# Fitting a minibinder to an archaeal PqqD family protein

The site on this target, a PqqD family protein from an unclassified Candidatus Bathyarchaeota organism, posed a problem of mixed chemistry. Its helices and loops placed leucine, isoleucine and phenylalanine beside serine, threonine and charged side chains. A binder had to cover the oily groups without leaving their polar neighbours cut off from both water and hydrogen-bond partners.

Target sequence: MVLDRLRRKKPKVPPISRSEFLSIRPVRNPNVKWERRESGDILLRIPLAPPKGISKFVLKMFSVNSREKKIIIPDKIGALVWELCDGKRTLKEISETLQKRYKMMSVEAELSLSTYLNNLSKKGLLGFILPEGASERLKKALEEGKT

Starting binder, 84 residues: QFPKISNLIAFLEDIAKDLGGKINAAQYIILIYQVVLAAEQLREQGKGKQVKKILEKFAKKYDSSDDKSQKAVAKALKAILKSQ

Predicted starting complex, target first:
Amino acid sequence: MVLDRLRRKKPKVPPISRSEFLSIRPVRNPNVKWERRESGDILLRIPLAPPKGISKFVLKMFSVNSREKKIIIPDKIGALVWELCDGKRTLKEISETLQKRYKMMSVEAELSLSTYLNNLSKKGLLGFILPEGASERLKKALEEGKT
Amino acid sequence: QFPKISNLIAFLEDIAKDLGGKINAAQYIILIYQVVLAAEQLREQGKGKQVKKILEKFAKKYDSSDDKSQKAVAKALKAILKSQ
Repeated sequence: MVLDRLRRKKPKVPPISRSEFLSIRPVRNPNVKWERRESGDILLRIPLAPPKGISKFVLKMFSVNSREKKIIIPDKIGALVWELCDGKRTLKEISETLQKRYKMMSVEAELSLSTYLNNLSKKGLLGFILPEGASERLKKALEEGKT
Repeated sequence: QFPKISNLIAFLEDIAKDLGGKINAAQYIILIYQVVLAAEQLREQGKGKQVKKILEKFAKKYDSSDDKSQKAVAKALKAILKSQ
């Protein structure tokens, strides 16, 4: 019956399509300073917040206003990906660059890229710009899990 | 040969670590897509039975969680299982 078909939603399509993943634009955190060194690696400098409860006056007296955490991206592939995370390039474009330059299969590039970018995101080093439809669909799915 | 079953398990375990805090939409996309892609590739390698067992294990684990974000992941894993 038509009503049964309308009421029975197929448990579907994974909540994330490859197209939605590939349309994400990673963007470096603008508060993170970085440079490519002559060795070919990338040095990241992450500003540290002052300890809670300590006034700016006290911090200035002890010259602690510019504390930084340093992270090194030591490998050529990671350094290239970091540079490409400009908020303008999609994961599709970055993945294709990896495939072409390092002769990776698409699966390898996509899995390696997703792992690497997730790790950087957890450290606050970059964020993601989602394609328009994907953000709304995901907010809806996460709210359903909450209820 | 790539990906391996151990890679799928590692992706699923990363979800558990990340869902101990707040997860944003982009992290959710990336984590779930890793699972989808790894599962598809392992099925093509003839390892579909192992993939099914692993996804069922983690879906049950996340479905029993008090964390609503983990429950949402459980629903996604169940959807992946049914799309096979």

All structures and binding effects described here were computed, not measured.

The starting binder leaned mostly on its second helix. There, I29 lay against target I16, F21, I24, L130 and L138, while Y33 hydrogen-bonded to target E110, and Q34 to target S114 and T115. From the first helix, binder D18 formed a salt bridge with target K122. Each candidate was built from and compared with the best design up to that point, called the reference. Every change was made in the binder.

## 1. A16→L

Binder A16, in the first helix, had no lasting contact with the target. In the model, A16→L rendered the binder far stickier, and this candidate became the reference.

The leucine made no lasting contact either, but the binder shifted. Its F2 left target E108 and L111, settled against target I77 and V81, and formed a backbone hydrogen bond to target D75. The larger side chain probably acted indirectly, favoring a pose that gave the phenylalanine a more hydrophobic home.

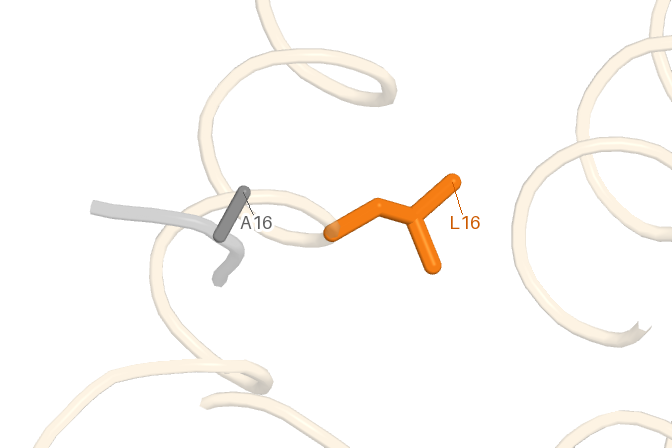
A16→L, with the old binder laid onto the new pose, the old side chain gray and the new one orange; target residues, blue in close-ups, are too distant to appear here. Only one of the repeated predictions is pictured each time, with dashes for its possible hydrogen bonds; some don't hold up in repeat predictions, and the text doesn't count them.

## 2. L31→A and K68→P

Binder L31, in the second helix, grazed target N118, and K68, in the fourth, rested on target K146. Predicted affinity for this candidate stayed about the same, so the reference was kept.

The proline still met target K146, while the alanine had no stable partner and contacts with target V13 and P14 lapsed elsewhere. Neither original side chain appeared essential.

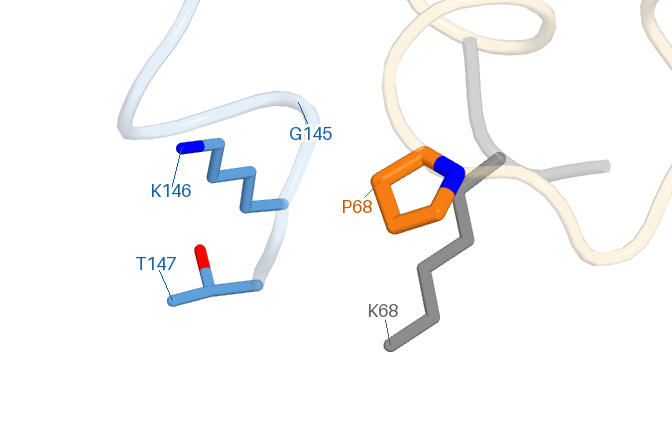
K68→P beside target G145, K146 and T147.

## 3. K4→H and Q27→L

Binder K4, in the N-terminal loop, brushed target S112, and Q27, in the second helix, lay against target N118 and K122. With both changes, the interface was predicted to bind far worse.

The binder adopted a different pose, with H4 off the target and L27 on target F128. Exchanging an amide for a hydrocarbon may have drawn position 27 away from its polar neighbours, but this candidate could not separate the two changes.

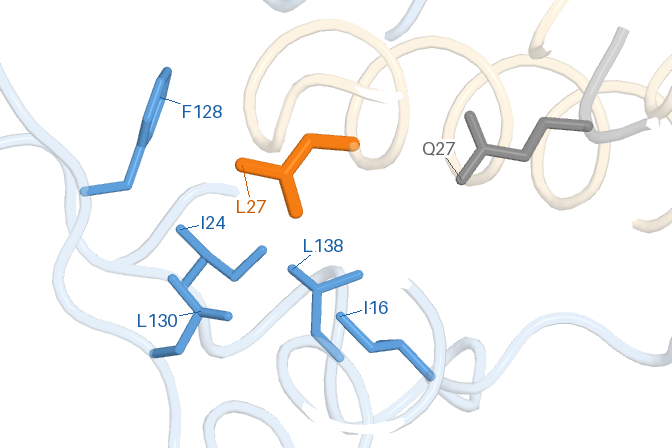
Q27→L with target I16, I24, F128, L130 and L138, the old binder laid onto the new pose.

## 4. L8→A, Q34→Y and A38→R

Binder L8, in the first helix, only skimmed target L111. In the second helix, A38 had no regular partner, whereas Q34 hydrogen-bonded to target S114, T115 and the backbone of L111. Computationally, this candidate bound unfavorably compared with the reference.

Binder Y34 and R38 both reached target L111, and A8 did not. The tyrosine also touched target T115 but reproduced none of the hydrogen bonds. Losing an amide able to both donate and accept was a plausible cost, though not one tested alone.

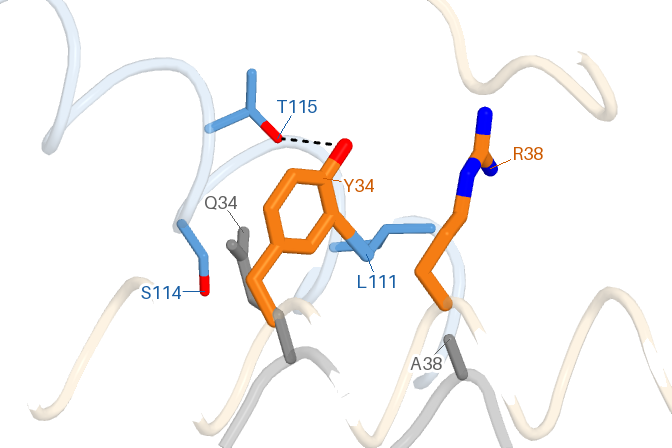
Q34→Y and A38→R near target L111, S114 and T115.

## 5. I5→Q and I30→L

Binder I5, in the N-terminal loop, sat on target L111 and S112, and I30, in the second helix, met target F21, S114, N118 and F128. Together, the changes left the modelled binder far less sticky.

Binder Q5 kept the same neighbours, while L30 lost target S114. A polar amide probably covered target L111 poorly, and leucine's different branching may also have loosened the fit.

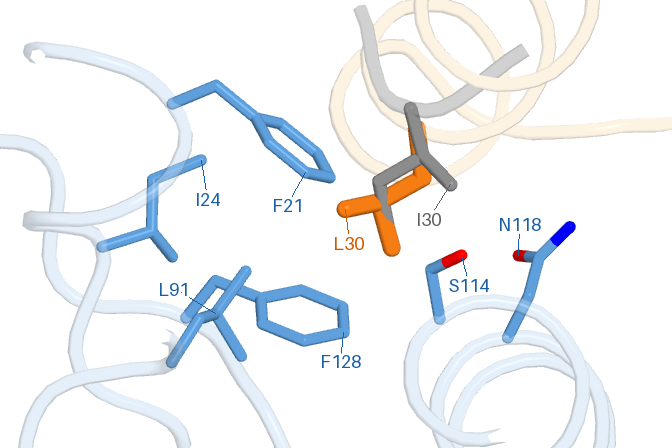
I30→L among target F21, I24, S114, N118 and F128.

## 6. K4→H

This candidate changed only binder K4, the loop lysine that lightly touched target S112. Predicted affinity went down.

The histidine found no stable contact, and the pose shifted, taking binder F2 away from target D75, I77 and V81 and back to L111. A residue at the fringe thus seemed to help position its more buried neighbour. The loss was smaller than in candidate 3, suggesting that Q27→L had added to the damage there.

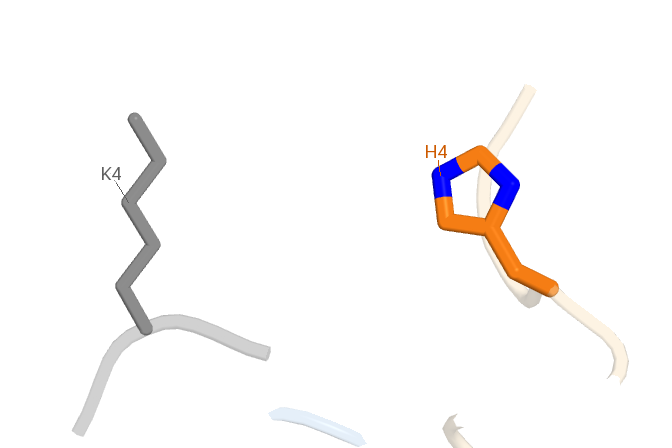
K4→H, with the old binder laid onto the new pose and no target residue near enough to draw.

## 7. A26→S and I29→P

In the binder's second helix, A26 touched target F128, and I29 lay against target I16 and L138. For this candidate, the computed interface bound worse.

Binder S26 only grazed target S121 and F128, while P29 kept target L138 and exchanged I16 for L130. Proline lacks the backbone NH that a helix uses for hydrogen bonding, and serine is a polar partner for an aromatic ring, so either could have contributed.

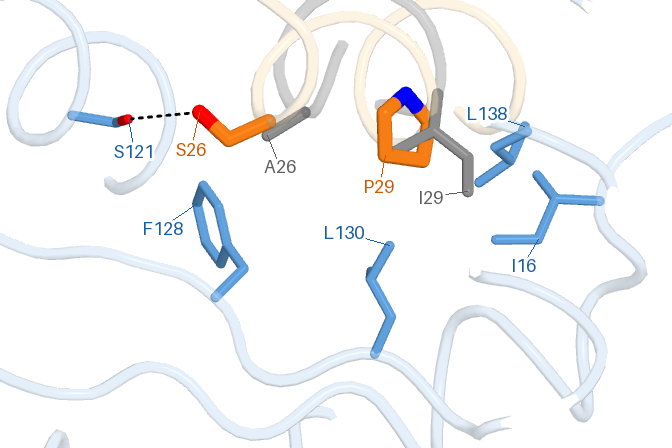
I29→P and A26→S with target I16, S121, F128, L130 and L138.

## 8. F2→E

Binder F2 nestled among target I77, V81, L98, M104, S112, L113 and Y116, its backbone bonded to target D75. In the calculation, the binder carrying F2→E compared very unfavorably with the reference.

The glutamate held on to nothing, the pose moved, and binder P3 lost target S112 and T115. Burying a carboxylate in a largely hydrophobic pocket is costly because it must shed its water. This single change pointed to the phenylalanine as an anchor for the loop.

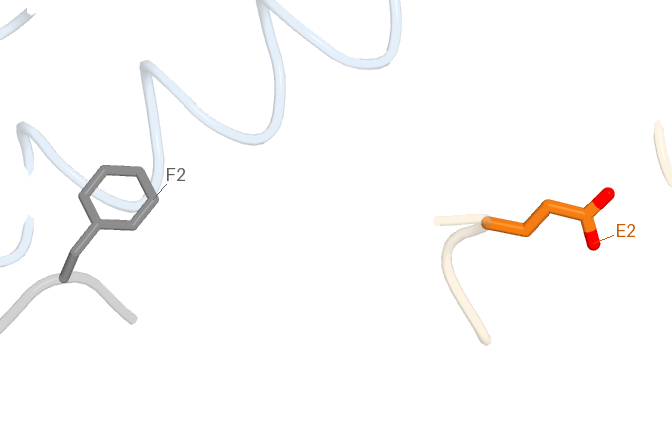
F2→E, with the old binder laid onto the new pose and no target residue in drawing range.

## 9. I5→P

Proline replaced binder I5, which had contacted target L111 and S112. The change was predicted to make the binder less sticky.

Binder P5 retained target S112 but no longer reached L111. Because proline's side chain curls back onto its own backbone, the likely cost was lost cover for that leucine, perhaps along with a stiffer loop.

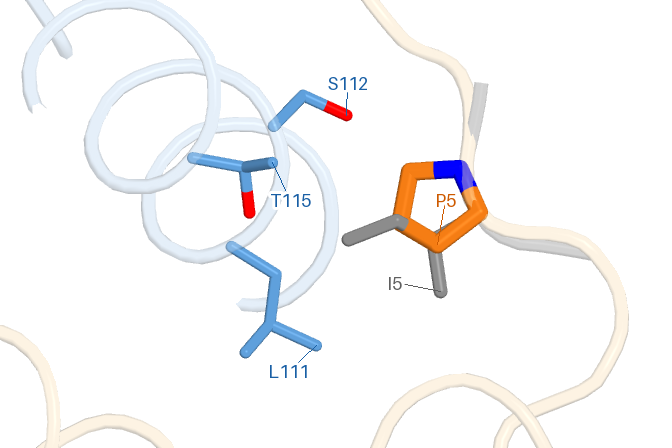
I5→P beside target L111, S112 and T115.

## 10. I29→L, I32→M and K68→P

In the binder's second helix, I29 touched target I16 and L138, and I32 touched target P14. Binder K68 lay against target K146. Predicted affinity went up, and all three changes entered the reference.

Binder L29 kept the old partners and added target I24, P68 met target G145 as well as K146, and M32 had no persistent contact. Leucine may have fitted the hydrophobic patch better, and it generally suits helices better than isoleucine, but no change could be credited individually.

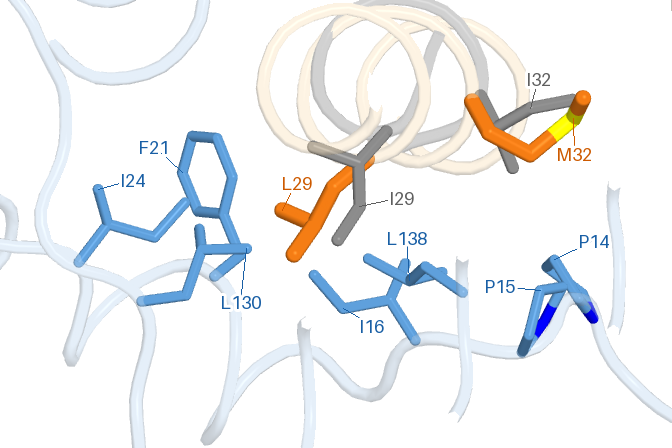
I29→L and I32→M with target P14, I16, F21, I24 and L138.

## 11. Q1→E and L31→A

The binder's first residue, Q1, rested against target D75, and its L31 made glancing contact with target N118. This candidate's interface was expected to bind far worse.

The binder could not be placed reliably, so no new contacts could be read. Repulsion between the glutamate and target D75 was a reasonable suspicion, since L31→A had been tolerated in candidate 2, although in a different background.

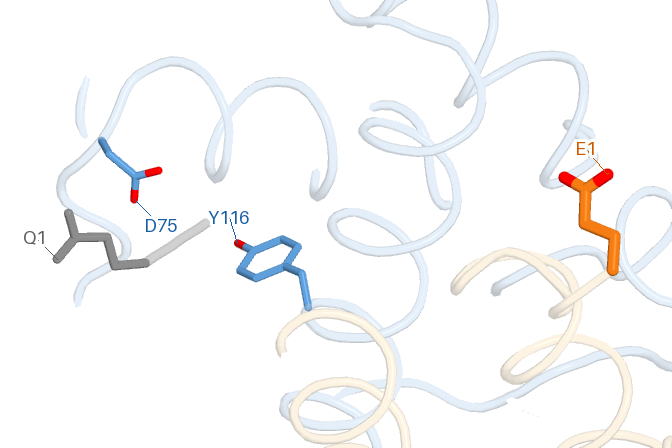
Q1→E near target D75 and Y116, the variant laid onto the earlier design's pose.

## 12. I23→P and A39→T

Neither binder I23, in the loop before the second helix, nor A39, within that helix, consistently touched the target. Computationally, this candidate bound favorably compared with the reference, and both changes were carried forward.

Binder P23 just reached target L142, T39 stayed clear of the target, and L29 gained target E20. These small differences did not readily explain the gain. Proline may have steadied the loop, but the threonine could not be excluded.

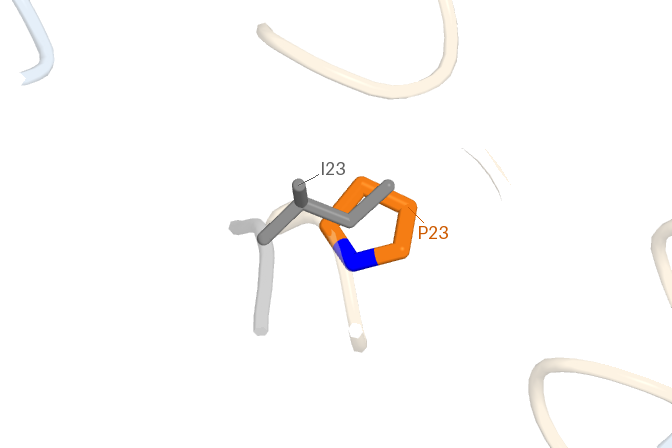
I23→P, with no target residue close enough to show.

## 13. I5→N, A25→G and Y28→N

Binder I5 covered target L111. Early in the second helix, binder A25 touched target L138, and Y28 spread across target P15, I16, L138 and L142. The three changes made the binder far less sticky in the prediction.

None of the replacements kept a stable contact, and binder L29 lost target E20 and I24. Gains at binder I30 and Q34 did not compensate. Removing nonpolar surface from separate parts of the interface probably explained the size of the loss.

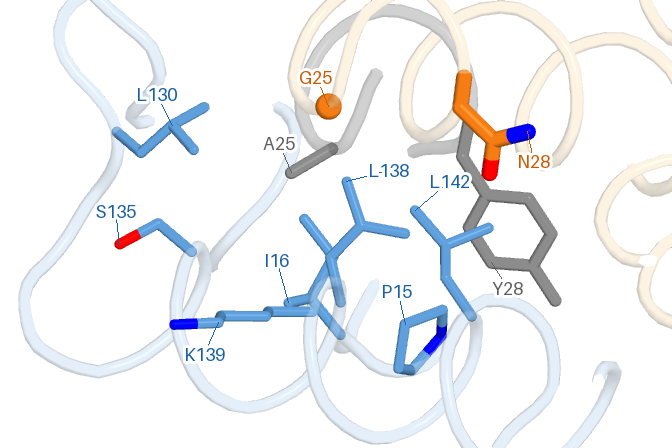
Y28→N and A25→G facing target P15, I16, L138 and L142.

## 14. I5→S

Here binder I5, the loop's partner for target L111, became serine with no accompanying change. Predicted affinity fell sharply.

The serine merely brushed target E108 and S112. Farther away, binder A26 lost target L130 and binder L29 lost target E20 and I24, although binder Q27 gained a hydrogen bond to target S121. A short hydroxyl side chain seemed unable to replace isoleucine's hydrophobic bulk.

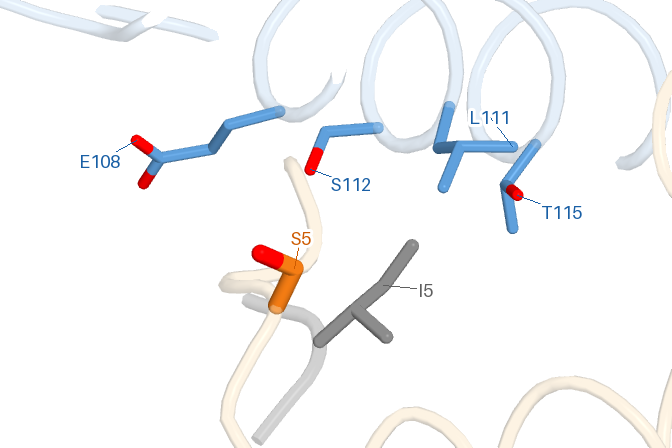
I5→S with target E108, L111, S112 and T115.

## 15. I5→R

The same binder isoleucine, lying on target L111, was next exchanged for a long, positively charged arginine. The modelled interface bound far worse.

Binder R5 lay against target E108 instead, without a salt bridge, and binder P3 lost its backbone hydrogen bond to target S112. Read alongside serine, this suggested that the position needed nonpolar character, which length alone could not supply.

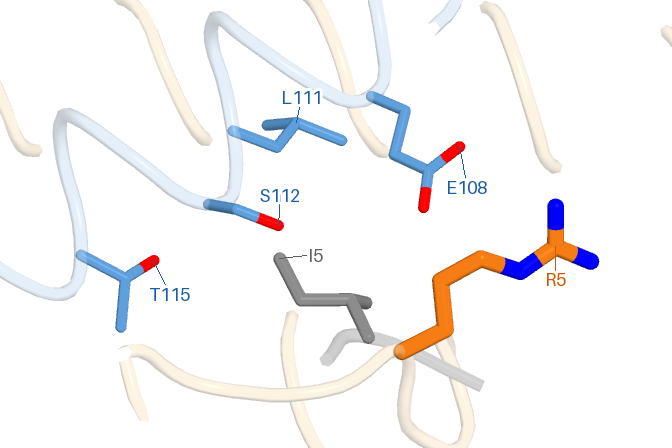
I5→R near target E108, L111, S112 and T115.

## 16. K4→R, I5→V and L29→F

Binder K4 skimmed target S112, binder I5 touched target L111, and binder L29 fitted among target I16, E20, I24 and L138. Computationally, this candidate bound much less favorably than the reference.

Binder R4 formed a salt bridge with target E108, and V5 kept target L111 while adding a backbone hydrogen bond to S112. Binder F29, however, met only target P15 and L138, and Y33 lost its hydrogen bond to target R18. The ring may have been too bulky for leucine's place. Whichever change was responsible, attractive new polar contacts did not ensure a better design.

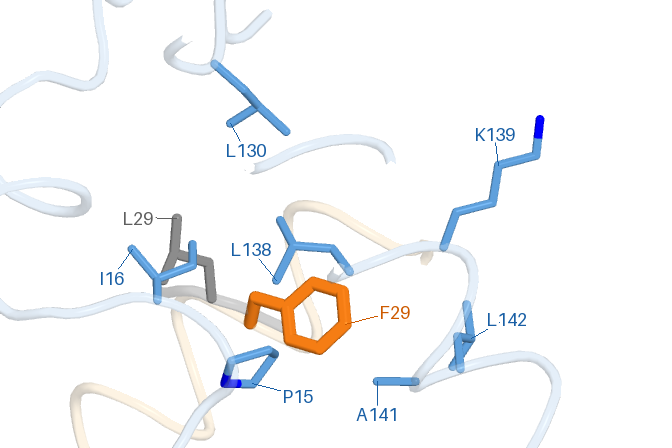
L29→F among target P15, I16, L130, L138 and L142.

## 17. F11→K, A26→E and K75→E

Binder F11, in the first helix, touched target L111; A26, in the second, met target F128 and L130; and K75, in the fourth, lay along target K146 and T147. As modelled, the changes rendered the binder less sticky.

Binder K11 traded the leucine for a hydrogen bond to target T115, E26 kept only target F128, and E75 disengaged. Placing charges against hydrophobic patches was a likely penalty, though each change's share remained unknown.

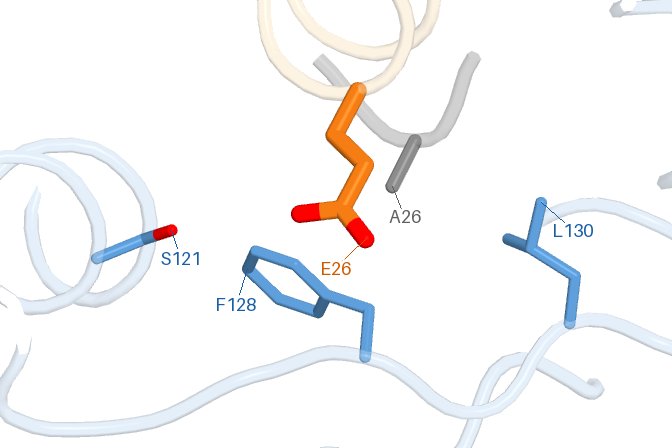
A26→E beside target S121, F128 and L130.

## 18. A25→Y, Y33→F and A76→Y

Binder A25 touched target L138, and A76, in the fourth helix, grazed target V13 and P14. Binder Y33 lay on target I16, R18 and F21 and hydrogen-bonded to target R18 and E110. Predicted affinity for this candidate dropped.

Binder Y25 reached target L138, K139 and L142, and Y76 met target V13. Binder F33 stayed against target R18 and F21 but, lacking a hydroxyl, lost the hydrogen bonds. That loss may have outweighed the added contacts, or the new tyrosines may have crowded the interface.

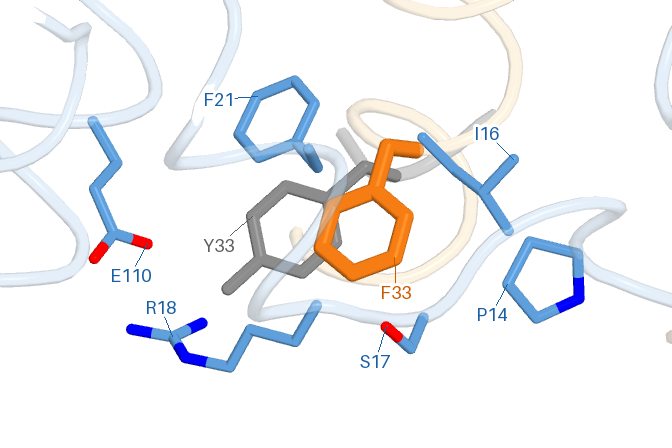
Y33→F with target P14, I16, S17, R18, F21 and E110.

## 19. I5→V, A26→V and Q27→L

Binder I5 sat on target L111, binder A26 on target F128 and L130, and binder Q27 at the edge of target N118 and K122. The interface was predicted to bind about as well as before, and the reference stood.

Both valines kept the old partners, and binder V5 added a backbone hydrogen bond to target S112. Binder L27 settled onto target N118 and K122, while binder Y28 and L29 lost some contacts. Modest nonpolar replacements seemed tolerable, which suggested that valine alone had not caused the decline in candidate 16.

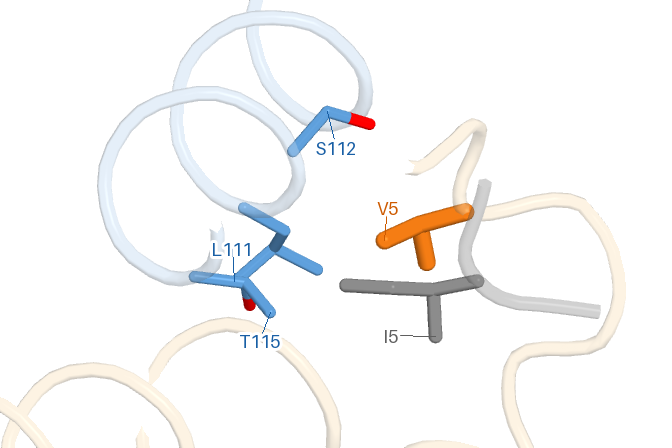
I5→V beside target L111, S112 and T115.

## The resulting design

Candidate 12 was the best overall, carrying A16→L, I23→P, I29→L, I32→M, A39→T and K68→P. It was predicted to bind far better than the starting design, and its interface was modelled with confidence.

Final sequence: QFPKISNLIAFLEDILKDLGGKPNAAQYLILMYQVVLATEQLREQGKGKQVKKILEKFAKKYDSSDDPSQKAVAKALKAILKSQ

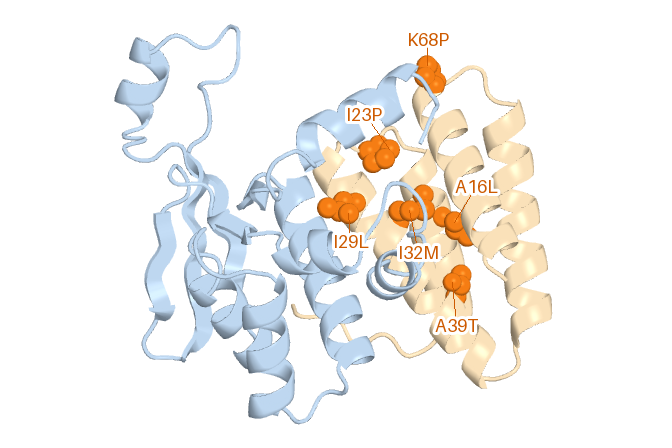
The whole final complex, with the target pale blue, the binder pale orange and side chains that differ from the start shown as orange spheres.

## What this target wanted from a binder

The predictions favored an anchored N-terminal loop. Binder F2 supplied an aromatic ring for the pocket around target I77, V81, L113 and Y116, with the backbone of binder P3 bonded to target S112. Binder position 5 did best with a branched nonpolar side chain over target L111, either isoleucine or, in one combination, valine.

Along the binder's second helix, they favored small nonpolar residues at 25 and 26, tyrosine at 28, and aliphatic side chains at 29 and 30, together covering target I16, I24, F128 and L138. Polar groups belonged where they had partners: binder Y33 with target R18 and E110, binder Q34 with target S114 and T115, and binder D18 with target K122. Leucine at binder position 16 helped without any lasting contact of its own.

The clearest things to avoid, each predicted to weaken binding as a single change, were glutamate at binder position 2, histidine at 4, and serine, arginine or proline at 5. Less certainly, because they came with other changes, the predictions disfavored acidic residues at 1 and 26, proline or phenylalanine at 29, and removing the hydrogen bonds at 33 and 34.